# A nanobody against a Spo0E family phosphatase from Sulfobacillus

## The target and its site

The target was an aspartyl-phosphate phosphatase of the Spo0E family from Sulfobacillus, possibly one domain of a longer protein. Members of this family are best known for removing phosphate from the sporulation regulator Spo0A. The binder was a nanobody of 123 residues. Every structure and every binding outcome described here was computed by a model, and none was measured.

Target sequence: MMSPLKSVAEYHRAIERIRILQGVLDTLAKMKGNMDPDVLAVSQEIDLYIVRVQQYWQSQCQKGAM

Starting binder sequence: QVQLVESGGGLAKPGGSLRLSCVATGTIGSISAMGWYRQAPGKDRELVAEIIIGIVPVYADSVKGRFTISRDDAKNAVYLQMSDLKSEDTAVYYCNIRTIRRSGGYTSLYEYWGQGTRVTVSS

A model of the two together, with the target as the first chain:
Amino acid sequence: MMSPLKSVAEYHRAIERIRILQGVLDTLAKMKGNMDPDVLAVSQEIDLYIVRVQQYWQSQCQKGAM
Amino acid sequence: QVQLVESGGGLAKPGGSLRLSCVATGTIGSISAMGWYRQAPGKDRELVAEIIIGIVPVYADSVKGRFTISRDDAKNAVYLQMSDLKSEDTAVYYCNIRTIRRSGGYTSLYEYWGQGTRVTVSS
């Protein structure tokens, strides 16, 4: 993952995007099947955002914010 | 590499309509989402509507039934038809594109924002 999240606002937007994309993925998979190229494309975007969120969370824990 | 140009904003009365346009130019790649966010004074930028992978429209609850998003693939354009406008729709509206590119075995996500177009709804 090459573009880290830099602010709380970006983090919250990423979380919202994951939630939206998971809903879209669920709908598309039911309609088109798990192997459909559109389903795989949405799954790929979700994965990219999950990595960014995990990296952000790890960086906040390392800073000893709490 | 990607440039977004929004147009169609302006002044409307409650109950009125506006149509926003956004055209993407440059090296666009594979579009994973294209749509609109808005930012009212003192608030964070929020999703209004977007089309996921050019197929699935998603709307914020506050605009469902009043706004319609559509696209023109030949022009790499997205449109937002705003109807039954309310004062709470007053904001700067930003076009947003997310693209995924694969190069050298790597997959990257890119995000682009337009300059913003102002929408004011007042009686």

The site lay mostly on helices, with M1 and M2 of the target contributing from a loop. It had three kinds of surface. The target's I20, L21, V24 and L28 formed a greasy stretch, which the starting binder covered with I52, V56 and V58 of CDR2. The target's R13 and R17 were positively charged, and R17 was met by the binder's Y37, N96 and E111. The target's D38 and E45 were acidic; I53 and I55 of CDR2 lay against D38, while S32 of CDR1 and R98 of CDR3 bonded to E45. Each step below was compared with the baseline, the best design up to that point.

## CDR2 on the greasy stretch, CDR1 and CDR3 at R17 and E45

In step 1, I52Y, V56N and R98N together probably left the binder holding the target less tightly, and the baseline was kept. In the baseline, I52 touched the target's L21 and V24, V56 touched V24 and L28, and R98 formed a salt bridge with E45. In the modelled variant, Y52 kept its greasy contacts and added a hydrogen bond to R17, but N56 had no steady contact and N98 bonded to R17 and Y49 instead of pairing with E45. The pose also shifted, and I53 lost D38 and V42. A likely contributor was polar N56 facing a greasy patch, though the three changes were not separated.

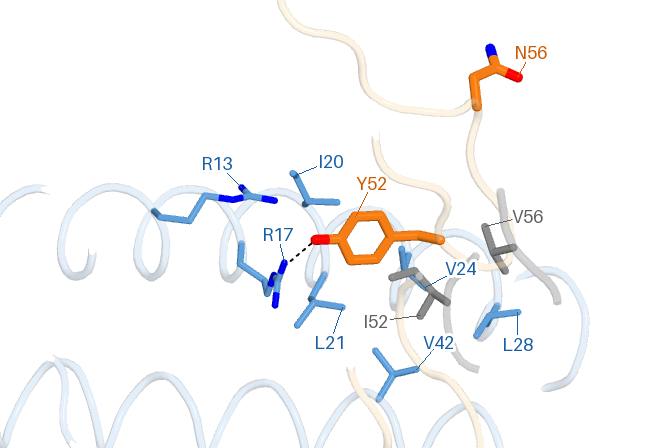
The substitutions I52Y and V56N in close-up, with the old side chains in gray, the new ones in orange and the target's residues, including R17, V24 and L28, in blue. Only one of the repeated predictions is pictured each time, with dashes for its possible hydrogen bonds; the discussion ignores those that don't recur across predictions.

In step 2, the substitution was I100W, and binding to the target was predicted to get much worse. The baseline did not change. I100 in CDR3 had rested against the target's E45 and L48. The model gave no dependable placement for the variant, so there were no new contacts to read. Tryptophan's wide, rigid ring system may have been too bulky for this spot.

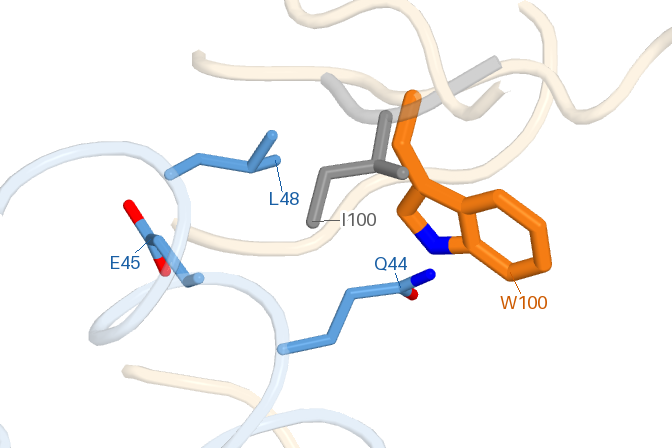
I100W laid onto the earlier design's pose, near the target's Q44, E45 and L48.

Step 3 put S32N, N96D and R102L on the binder: predicted binding fell far below the baseline, which was retained. S32 had held a hydrogen bond to the target's E45, N96 one to R17, and R102 had made only marginal contact with Q44. The model could not settle the variant at the site. Any one of the changes, or their combination, could have been responsible.

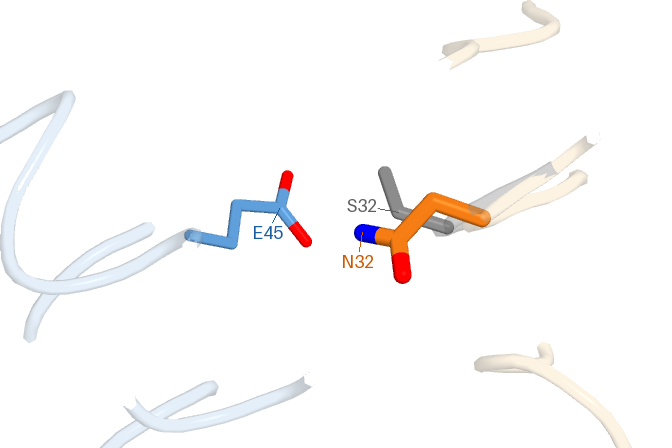
S32N laid onto the earlier design's pose, beside the target's E45.

## CDR2 from I20 to D38

In step 4, V56I probably left the binder holding the target just as tightly, and the baseline stayed in place. Both V56 and I56 lay against the target's V24 and L28. The two side chains are greasy, branched and close in size, which fits the flat prediction.

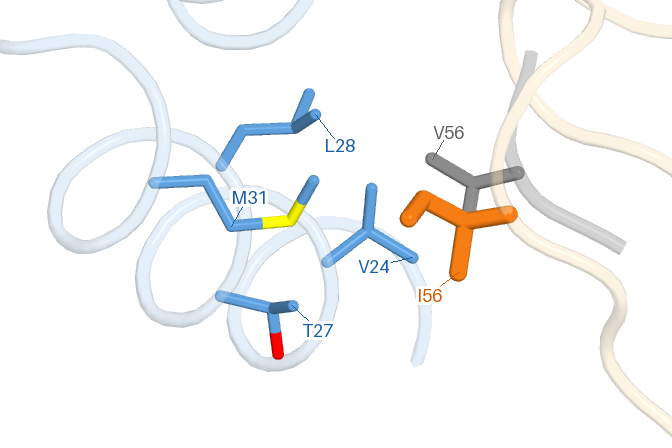
V56I in close-up, with the target's V24, T27, L28 and M31.

In step 5, the substitutions were S32M, I52L and V56I, and binding was predicted to get much worse. The baseline was unchanged. S32 had bonded to the target's E45, I52 had covered L21 and V24, and V56 had covered V24 and L28. No trustworthy pose came back. V56I had been neutral alone, so suspicion fell on S32M, I52L or the combination; methionine cannot replace serine's hydroxyl as a hydrogen-bonding group.

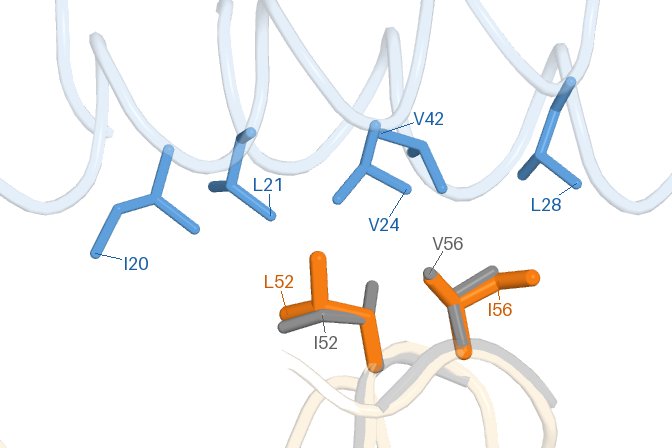
I52L and V56I laid onto the earlier design's pose, near the target's I20, L21, V24, L28 and V42.

Step 6 put E50Y on the binder: predicted binding was far down against the baseline, which was kept. E50 sat at the edge of CDR2 and only grazed the target's I20. The variant could not be placed reliably, so contacts do not explain the drop. The added bulk of the aromatic ring is one possible cause.

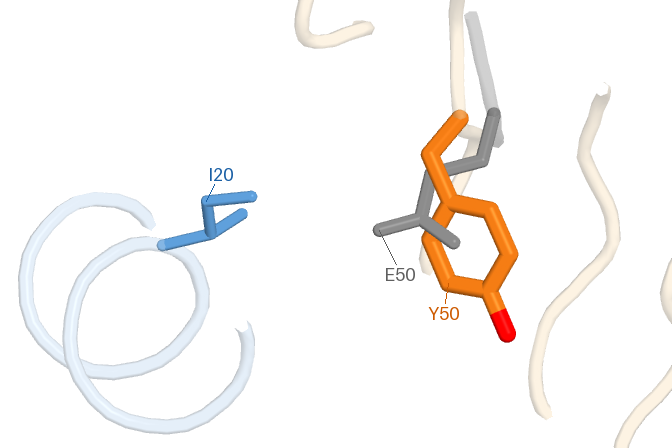
E50Y laid onto the earlier design's pose, beside the target's I20.

In step 7, I53P, I55S and L109Y together probably left the binder holding the target far less tightly, and the baseline was retained. I53 had touched the target's D38 and V42, I55 had touched D38, and L109 in CDR3 had lain against E45 and Y49. The model found no convincing pose. Proline's stiffness and serine's loss of greasy surface may both have hurt, but the step could not tell them apart from L109Y.

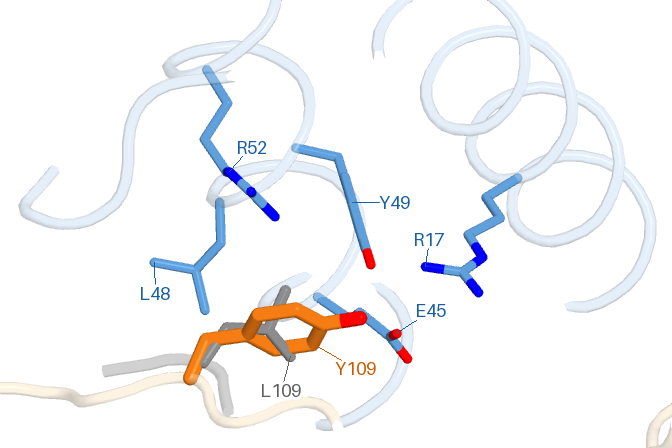
L109Y laid onto the earlier design's pose, near the target's R17, E45, L48, Y49 and R52.

## CDR2 and CDR3 together, with CDR1 at E45

In step 8, the substitutions were I52V, V56I and I100R, and binding to the target was predicted to get better. This design became the new baseline. V52 kept the contacts with the target's L21 and V24, and I56 kept those with V24 and L28. R100 left E45 and L48 and had only a slight contact with A41. Nearby, I53 gained L28, while N96 lost its hydrogen bond to R17. V56I had been neutral alone in the starting design, so the gain more likely involved I52V, I100R or the combination; the contacts do not say which.

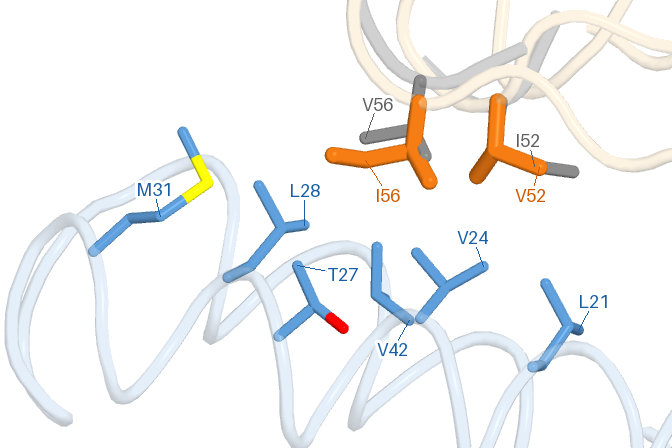
V56I and I52V in close-up, with the target's L21, V24, T27, L28, M31 and V42.

Step 9 put S32Q on the binder: predicted binding dropped far below the baseline, which did not change. S32 still bonded to the target's E45. Glutamine can also form hydrogen bonds, yet the model no longer placed the binder with any certainty. Its greater length may have been the problem, since polarity was preserved.

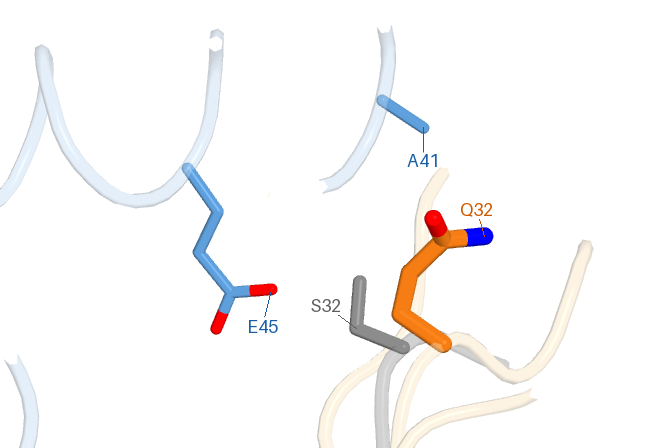
S32Q laid onto the earlier design's pose, near the target's A41 and E45.

In step 10, S32K, R98Y and R100I together probably left the binder holding the target far less tightly, and the baseline was kept. S32 and R98 had both engaged the target's E45, and R100 had made slight contact with A41. No dependable pose was returned. R98Y removed a positive charge that had paired with E45, which may have contributed, but the three changes came as a set.

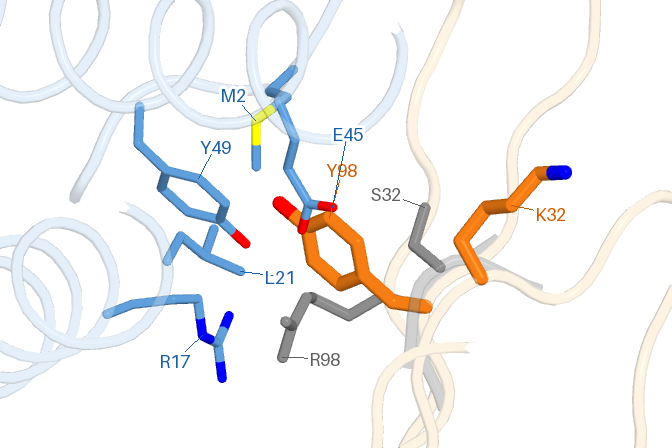
R98Y and S32K laid onto the earlier design's pose, near the target's M2, R17, L21, E45 and Y49.

In step 11, the substitutions were I53H, V58L and R100F, and binding was predicted to get much worse. The baseline stayed as it was. I53 had covered the target's L28, D38 and V42; H53 moved to V24 and a hydrogen bond with E45. L58 kept I20, and F100 rested on A41. The pose shifted, R98 lost its salt bridge with E45 and Y37 lost R13, although E50 gained a salt bridge with R17. The new contacts apparently did not make up for the lost ones.

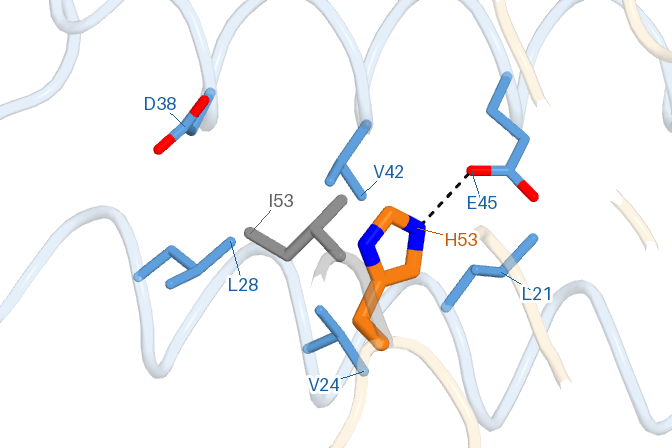
I53H in close-up, with the target's L21, V24, L28, D38, V42 and E45.

## CDR2 beside D38

Step 12 put I53R on the binder: predicted binding rose above the baseline, and the variant replaced it. R53 gave up the contact with the target's L28 but kept D38 and V42, added A41 and formed a salt bridge with D38. I55 now touched both L28 and D38, and R100 lay more firmly on A41. S32 lost its hydrogen bond to E45. The opposite charges of R53 and D38 offer a simple reason for the gain.

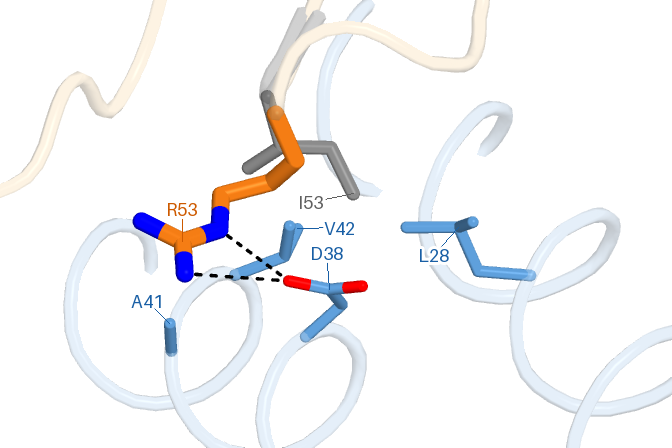
I53R in close-up, with the target's L28, D38, A41 and V42.

In step 13, I55R probably left the binder holding the target far less tightly, and the baseline was retained. I55 had rested on the target's L28 and D38. The variant had no reliable pose, despite the acidic residue nearby. Arginine would have replaced a greasy side chain beside L28 with a charged one, which may explain the loss.

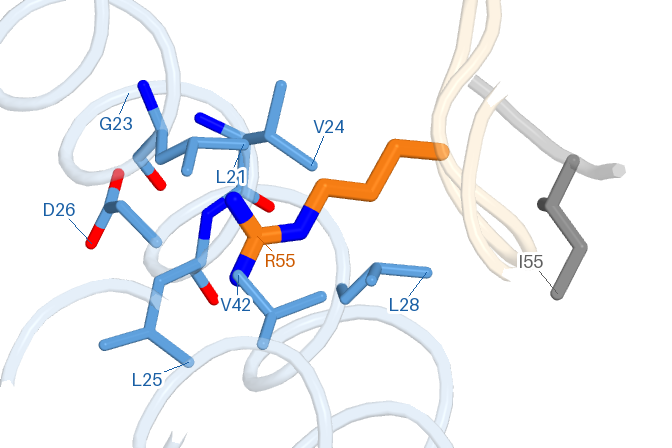
I55R laid onto the earlier design's pose, near target residues including L21, V24, L28 and V42.

## The CDR3 rim and the neighbouring loops

In step 14, the substitution was Y106L, and binding to the target was predicted to stay about where it was. The baseline was not replaced. Neither Y106 nor L106 made a steady contact with the target. S108 nearby lost a hydrogen bond to the backbone of the target's M1, with little apparent cost.

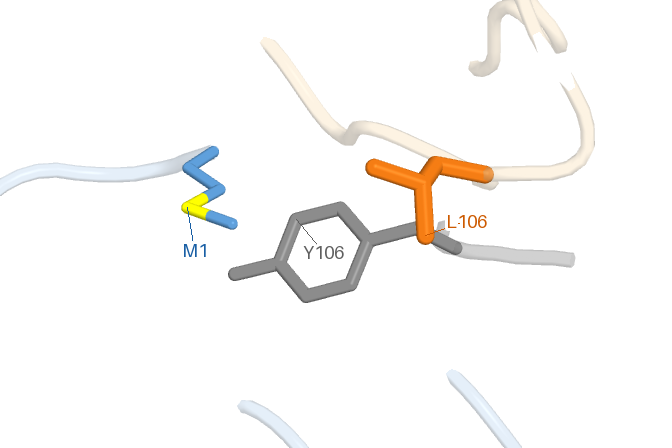
Y106L in close-up, with the target's M1.

Step 15 put S30D, R98K and Y106L on the binder: predicted binding was roughly flat against the baseline, which was kept. Positions 30 and 106 had no steady contact before or after. K98 stayed near the target's R17 but lost the salt bridge with E45. S32 regained its bond to E45 and E50 paired with R17, while Y37 lost both R13 and R17. These gains and losses may have balanced out.

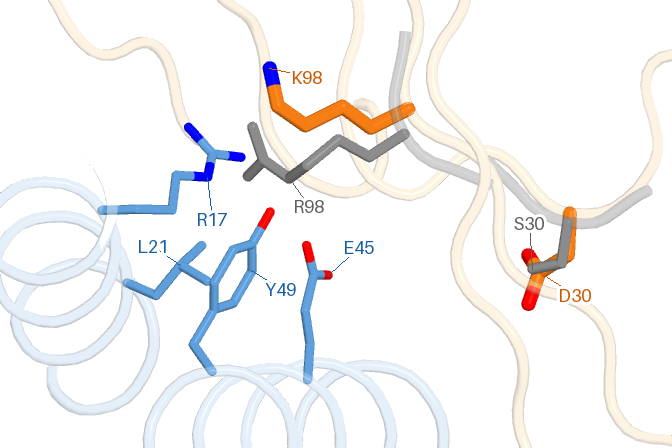
R98K and S30D in close-up, with the target's R17, L21, E45 and Y49.

In step 16, I56M probably left the binder holding the target far less tightly, and the baseline was unchanged. I56 had covered the target's V24 and L28. Methionine is also greasy, but the model did not place the variant with confidence. Its unbranched, more flexible chain may have filled the spot less well.

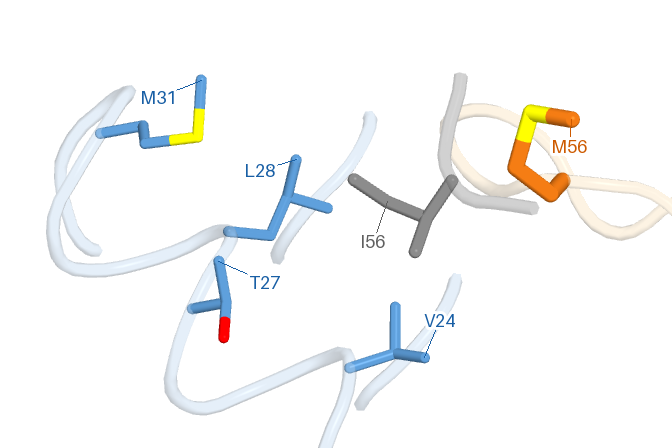
I56M in close-up, with the target's V24, T27, L28 and M31.

In step 17, the substitution was R102T, and binding was predicted to stay about the same. The baseline was kept. Neither R102 nor T102 held a steady contact with the target, which fits the flat result.

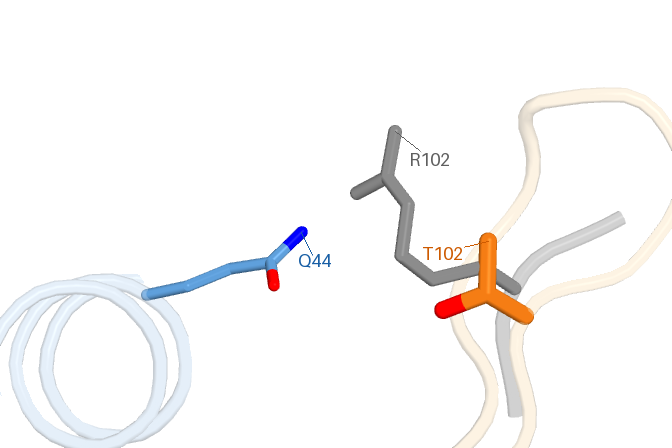
R102T in close-up, with the target's Q44.

## The final design

The best design overall was the one from step 12, carrying I52V, V56I, I100R and I53R. It was predicted to bind far better than the starting binder, with a confident modelled interface.

Final binder sequence: QVQLVESGGGLAKPGGSLRLSCVATGTIGSISAMGWYRQAPGKDRELVAEIVRGIIPVYADSVKGRFTISRDDAKNAVYLQMSDLKSEDTAVYYCNIRTRRRSGGYTSLYEYWGQGTRVTVSS

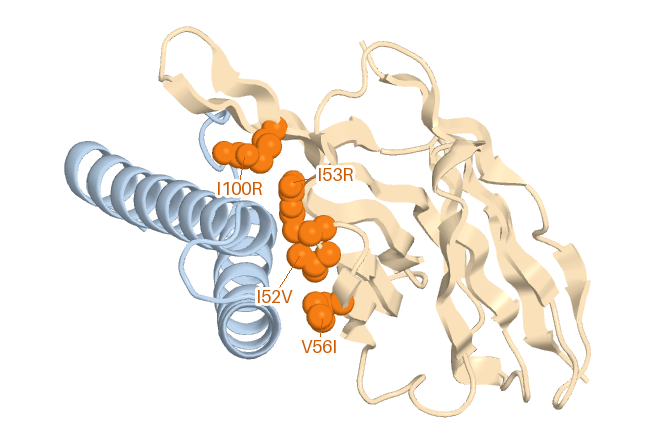
The whole final complex, with the target in pale blue, the binder in pale orange and the side chains that differ from the start as orange spheres.

## What this target wants from a binder

The predictions favor compact, greasy CDR2 side chains over the target's I20, L21, V24 and L28. V52, I56 and V58 filled that role in the final design. At position 56, valine and isoleucine were interchangeable when tested alone, methionine was far worse, and asparagine appeared only in a weaker combination.

Beside the target's D38, position matters as much as charge. Arginine was favored at 53, where it paired with D38, but not at 55, where isoleucine also covered L28. Position 50 did not accept tyrosine.

At position 100, tryptophan was strongly disfavored alone, while arginine came in with a successful combination, so its own share is unproven. Serine is the safest choice at 32: glutamine failed alone, and asparagine, methionine and lysine appeared only in failed combinations. Its bond to E45 does not seem essential, since the final design lacks it.

The modelled interface also relies on Y37 and E111 at the target's R17, on R98 at E45, and on L109 against M2, E45 and Y49. Y37 and E111 were never varied, and L109 was changed only within a failed combination. R98 tolerated lysine in one neutral combination. Positions 102 and 106 accepted threonine and leucine respectively, with little predicted effect, so they offer room for change but little leverage.